Substitutions in a minibinder against a CheW-like protein

The target is a CheW-like domain-containing protein from Chloroflexales, possibly just one domain of it.

Target sequence: MPSDYRILGVTLGPTLFGVVQSQVETVGLVDPADPPADMHGRSLVCRELGPMLGTPPQPLPTRRHALIVALRRRSVALLIDRIDSLYLENQPEIQMLAPLLAQRLARPWFLGAVIYQDAPLLLLDLRRIATDVMIGAV

Starting 66-residue minibinder: SITPKEFVKNSKKKIIEEFKRQGKPISDEKADEIVDSVEKKINDKMTKIEPIIAIVMLNFYVQQEM

Predicted structure:
Amino acid sequence: MPSDYRILGVTLGPTLFGVVQSQVETVGLVDPADPPADMHGRSLVCRELGPMLGTPPQPLPTRRHALIVALRRRSVALLIDRIDSLYLENQPEIQMLAPLLAQRLARPWFLGAVIYQDAPLLLLDLRRIATDVMIGAV
Amino acid sequence: SITPKEFVKNSKKKIIEEFKRQGKPISDEKADEIVDSVEKKINDKMTKIEPIIAIVMLNFYVQQEM
Repeated sequence: MPSDYRILGVTLGPTLFGVVQSQVETVGLVDPADPPADMHGRSLVCRELGPMLGTPPQPLPTRRHALIVALRRRSVALLIDRIDSLYLENQPEIQMLAPLLAQRLARPWFLGAVIYQDAPLLLLDLRRIATDVMIGAV
Repeated sequence: SITPKEFVKNSKKKIIEEFKRQGKPISDEKADEIVDSVEKKINDKMTKIEPIIAIVMLNFYVQQEM
């Protein structure tokens, strides 16, 4: 596990999550009705991340903030509500999820957590999420 | 699907079994304390919680008790 990394905040409805910056190719605004092409000339595969995690539905703007996740042959745009700045100490320690109850999870979409403002901030595994989007598992 | 409150309520037996599997068996009273503590922590930090998030939060808090 690298010791020098940054955590981005990602808001989905009422809930704040973290993502490891190295899992994100880029961030941007995406119109899911007319997604831009990736670097291979194929349209980005777009998916609302909130509903995948069960967040409440809410009215959505035409252009969405997106986490662009590069897979081997294509990029996935995971649509989110907002990118947030986090006030974390230098290089927070990621507490990995041990293979306890988590082995019974339907989807292995979480890396672990960092402590943020005296509570666990759950870290999404964007590569696993994007892969499941691409193979239609979701 | 299971509501977060039902999920936490139904997790006691699984928590006891996991502590036993890890070689750290706990009493029924200790298990009740852990369940109550985890339910409170989840409720204090999230006014609404989805089942998939609840499972991960439970796992995280349980591993902290070990």

The target's site is largely hydrophobic. It combines strand residues F17, A113, I115, P120 and L122, helix residues L53, L101 and R104, and loops carrying P14, Q95 to A98, L105 to R107, and F110. The binder meets it mainly through helix 3. Each design is compared with the template, meaning the best design so far. All structures and effects are computed, and none is confirmed by experiment.

The first design carries I52L in helix 3, where the isoleucine rests against target L53 and W109. The substitution leaves the binder about as sticky toward the target in the prediction, and the template stays. Leucine keeps target L53 and trades W109 for F110, apparently an even exchange of hydrophobic contacts.

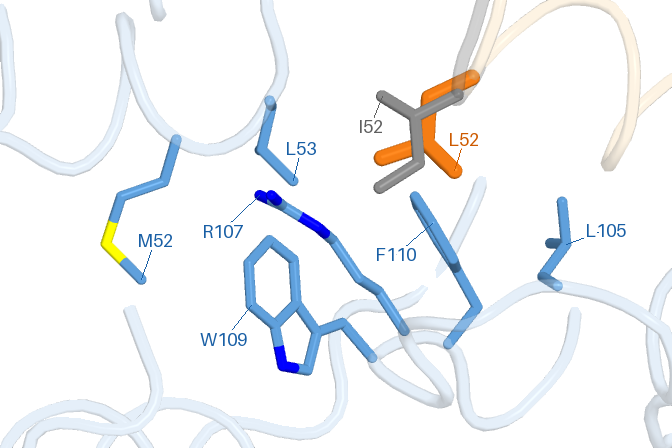
Binder I52L, with the old side chain gray, the new one orange, and target residues including L53, W109 and F110 blue. Only one of the repeated predictions is pictured each time, with dashes for its possible hydrogen bonds; the text counts only contacts that most of the models share.

I52D replaces the same isoleucine with a short, acidic side chain. This binder is predicted to bind more tightly and becomes the template. Aspartate touches target L105 and A106 and hydrogen bonds to the backbone of A106 and R107. A carboxylate suits exposed backbone NH groups, which probably explains the gain, although contacts also change elsewhere.

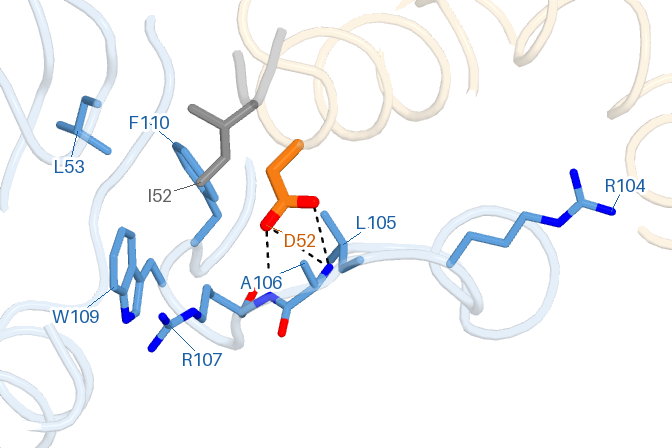
Binder I52D beside target L105, A106 and R107.

Y61D removes a helix 3 tyrosine that lies on target P120. When it is modelled, the complex is strongly destabilized, and the substitution is dropped. The binder has no reliable placement, so its new contacts are unknown. An aromatic ring can cover a proline face, which a small charged group probably cannot do.

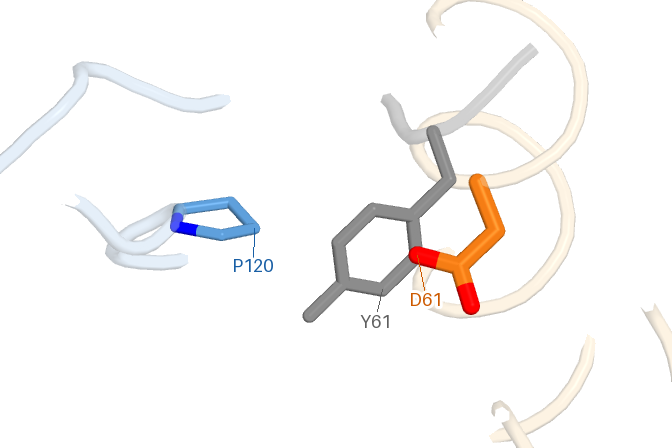
Binder Y61D beside target P120.

I15W enlarges a helix 1 residue that only grazes target L101. The change badly hurts predicted binding and is not kept. Tryptophan finds no consistent target contact, and binder L58 and V62 both lose target L101. The bulky ring may disturb how the binder's helices fit together.

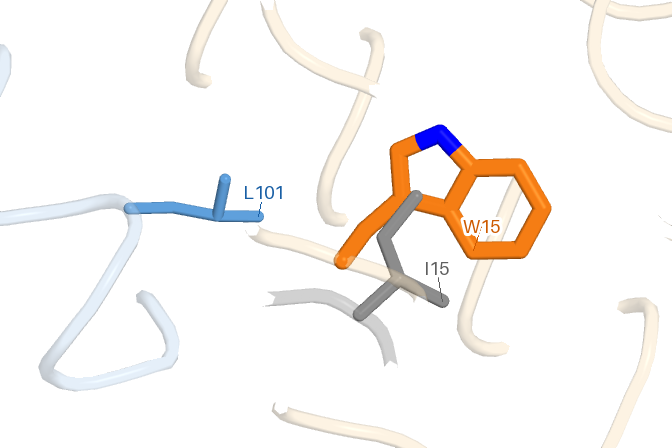
Binder I15W near target L101.

Consider F7E together with N59F. Binder F7, in helix 1, just brushes target R104, while N59, in helix 3, touches target L97, A98 and L101 and hydrogen bonds to the A98 backbone. The pair greatly improves predicted binding, and both enter the template. E7 has no stable target contact, and F59 meets the same residues as asparagine without the hydrogen bond. The binder shifts, bringing its N43 and M46 onto target P14. A ring plausibly suits the leucine-rich patch, but neither substitution is tested alone, so the credit cannot be assigned.

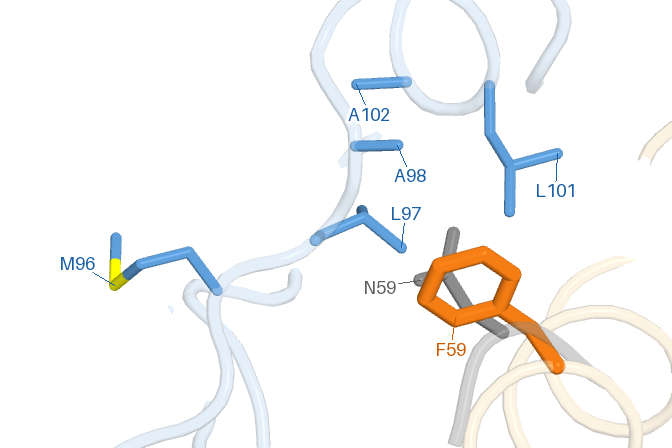
Binder N59F among target L97, A98 and L101.

F59Y adds a hydroxyl to the ring lying on target L97, A98 and L101. It renders the modelled binder neither clearly more nor less sticky, so F59 stays. Tyrosine loses target A98 but keeps both leucines, suggesting that either ring covers this patch adequately.

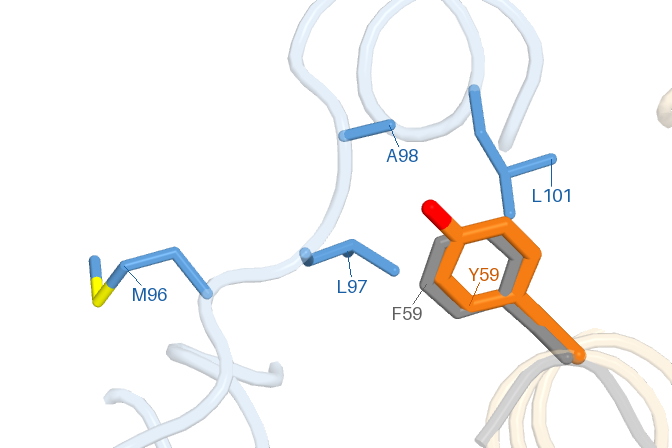
Binder F59Y with target M96, L97, A98 and L101.

D52M replaces the aspartate that bonds to the backbone of target A106 and R107. This binder is expected to bind far more loosely, and D52 stays. Methionine touches target L105, R107, W109 and F110, but that packing apparently cannot make up for the lost hydrogen bonds.

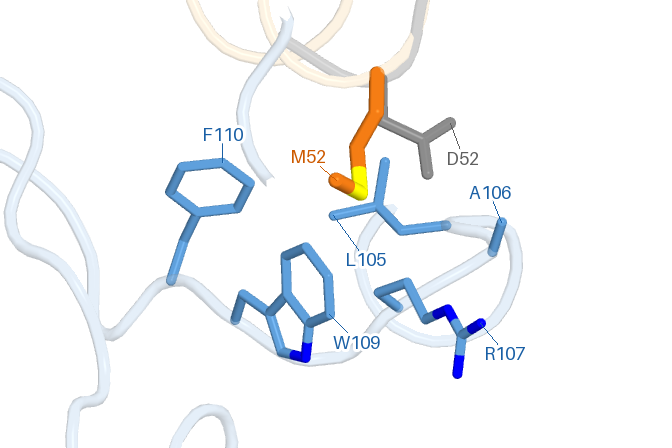
Binder D52M with target L105, R107, W109 and F110.

I53V shortens a helix 3 side chain that sits against target L53 and F110. The modelled complex is essentially unaffected, and the template is unchanged. Valine retains only F110, so the contact with target L53 seems to contribute little.

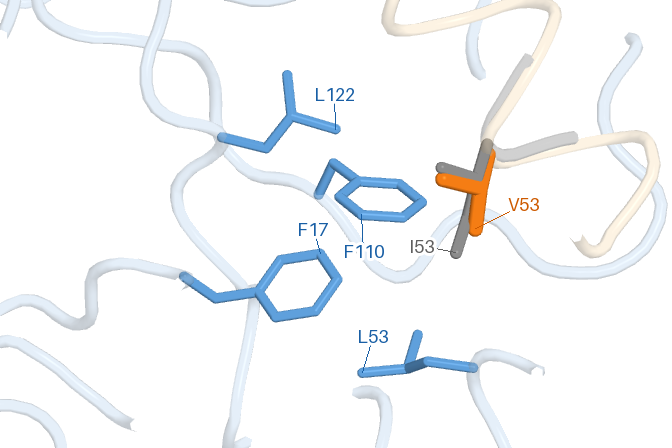
Binder I53V near target F17, L53 and F110.

I53H puts a polar ring in place of that isoleucine. The change helps predicted binding and is carried forward. Histidine keeps target F110 and exchanges L53 for F17. Its flat ring may fit against these two phenylalanines better than a branched aliphatic chain does.

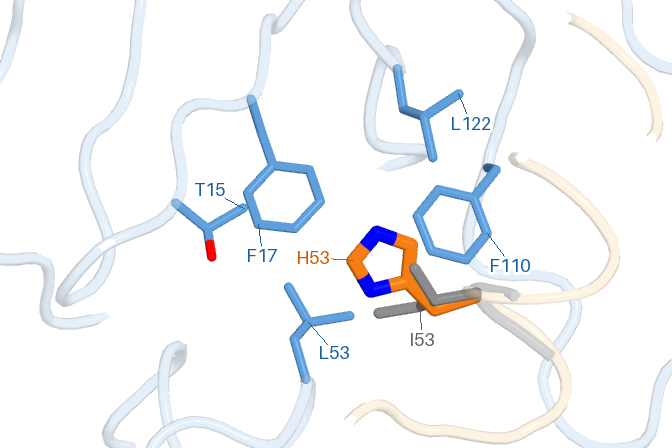
Binder I53H near target F17, F110 and L122.

The next design pairs K45D with F60H. Binder K45, in a loop, scarcely reaches target P14, while F60, in helix 3, nestles among target Q95, M96, L97, G112, A113, P120 and L122. Together the substitutions greatly worsen predicted binding and are dropped. No dependable bound arrangement emerges. A more polar ring in this mostly nonpolar pocket is a plausible cause, though the charge reversal at position 45 may contribute.

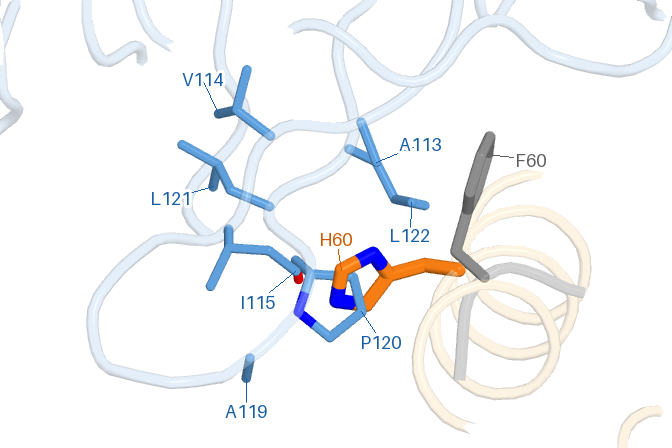
Binder F60H, laid onto the earlier design's pose, with target A113, I115, P120 and L122.

Another design combines R21D with D52M. Binder R21, in helix 1, lies against the similarly charged target R104, and D52 touches target L105 and bonds to the adjoining backbone. The pair renders the binder far less sticky in the prediction and is not kept. Its position on the target is uncertain. Since D52M alone is already very costly, this says little about whether an acid at position 21 could be useful.

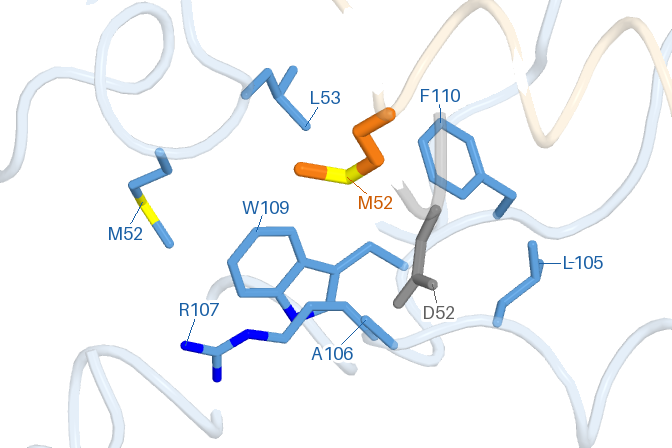
Binder D52M with target L105, A106, R107 and F110.

F60K alters only the phenylalanine in the pocket around target L97, A113, P120 and L122. This binder is predicted to hold on far more loosely, so F60 stays. The complex is too uncertain to read contacts from, but lysine likely fails to fill the ring's space and would bury a charge without a partner.

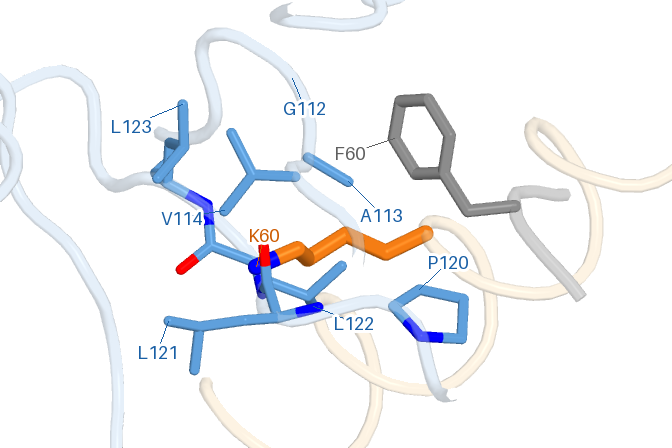
Binder F60K, laid onto the earlier design's pose, with target G112, A113, P120 and L122.

N43I changes a loop residue that leans on target P14. When it is modelled, the complex is greatly destabilized, and N43 is retained. Isoleucine makes no lasting target contact, and the salt bridge from binder E50 to target R107 disappears. Asparagine may support a loop shape that a beta-branched residue adopts poorly.

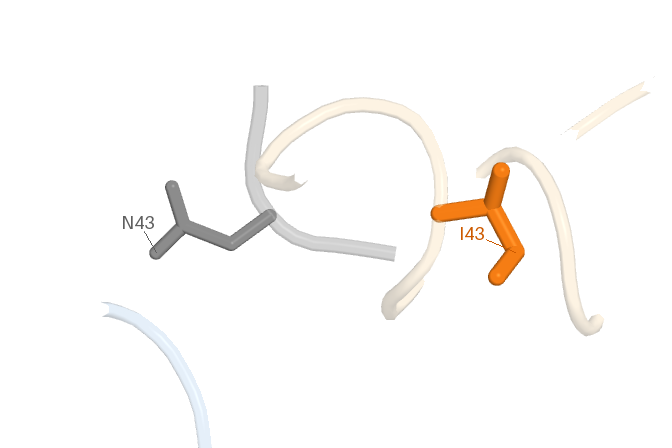
Binder N43I, with the old binder laid onto the new pose and no target residue close enough to draw.

K45Y places a ring in the same loop, where lysine only skims target P14. The change severely hurts computed binding and is dropped. Tyrosine does settle on P14, but binder N43 loses that contact and binder E18 loses target L101. The new contact may come at the expense of the wider fit, though the contacts do not clearly explain so large a loss.

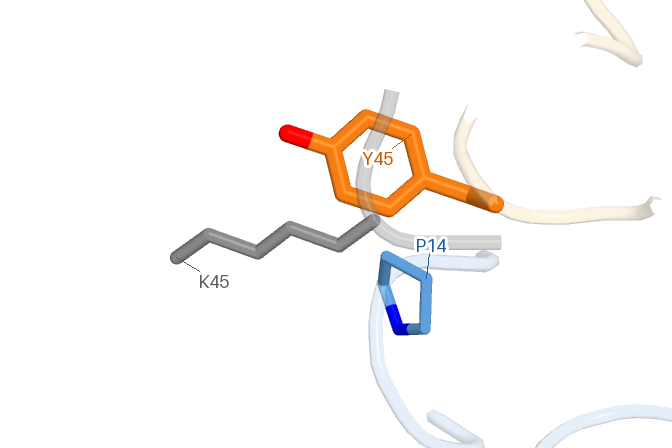
Binder K45Y beside target P14.

Consider R21Y with H53F, replacing the arginine next to target R104 and the histidine on target F17 and F110. Together they leave predicted binding about where it is, and the template stands. Y21 touches target L100, while F53 meets target F17, L53, F110 and L122. Another ring seems acceptable at position 53, although opposing effects of the two substitutions could be cancelling.

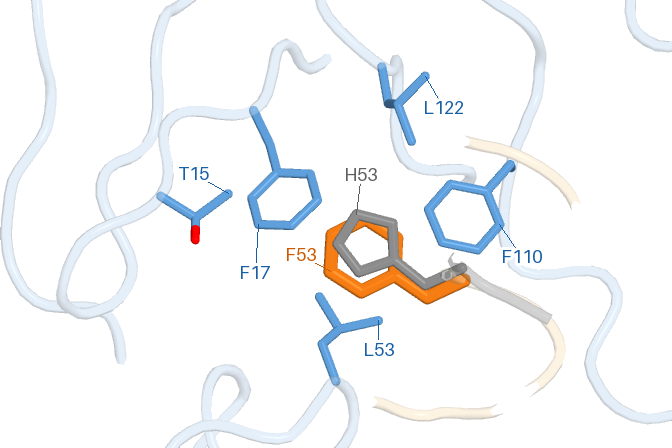
Binder H53F among target F17, L53, F110 and L122.

D52V puts a small, branched hydrophobic residue in place of the aspartate bonded to the backbone of target A106 and R107. It makes the modelled binder far less sticky and is not kept. No trustworthy placement results. Like methionine, valine has no side-chain group to reproduce those hydrogen bonds, which is the likely reason.

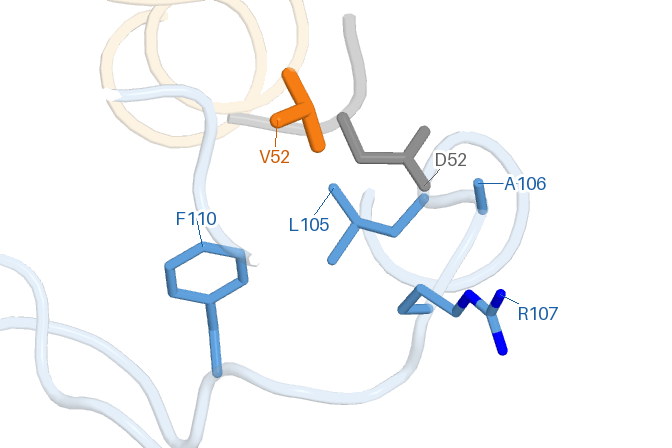
Binder D52V with target L105, A106, R107 and F110.

The best design overall carries F7E, I52D, I53H and N59F, and is predicted to bind far better than the start.

Its sequence: SITPKEEVKNSKKKIIEEFKRQGKPISDEKADEIVDSVEKKINDKMTKIEPDHAIVMLFFYVQQEM

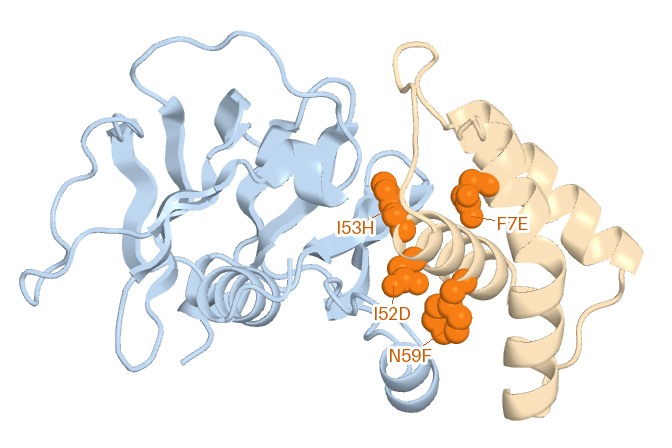
The whole final complex, with the target pale blue, the binder pale orange and side chains that differ from the start as orange spheres.

The predictions favor a binder whose helix 3 combines a polar anchor with hydrophobic and aromatic packing. The anchor is aspartate at position 52, bonded to the backbone of target A106 and R107. Rings suit position 53 against target F17 and F110, with histidine the best supported, and position 59 against target L97 and L101, where phenylalanine and tyrosine perform alike. The predictions also favor keeping binder F60 in its pocket, Y61 on target P120, and N43 and K45 in the loop near target P14. They disfavor hydrophobic residues at position 52, lysine at 60, aspartate at 61, tryptophan at 15, and isoleucine at 43 or tyrosine at 45 in the loop.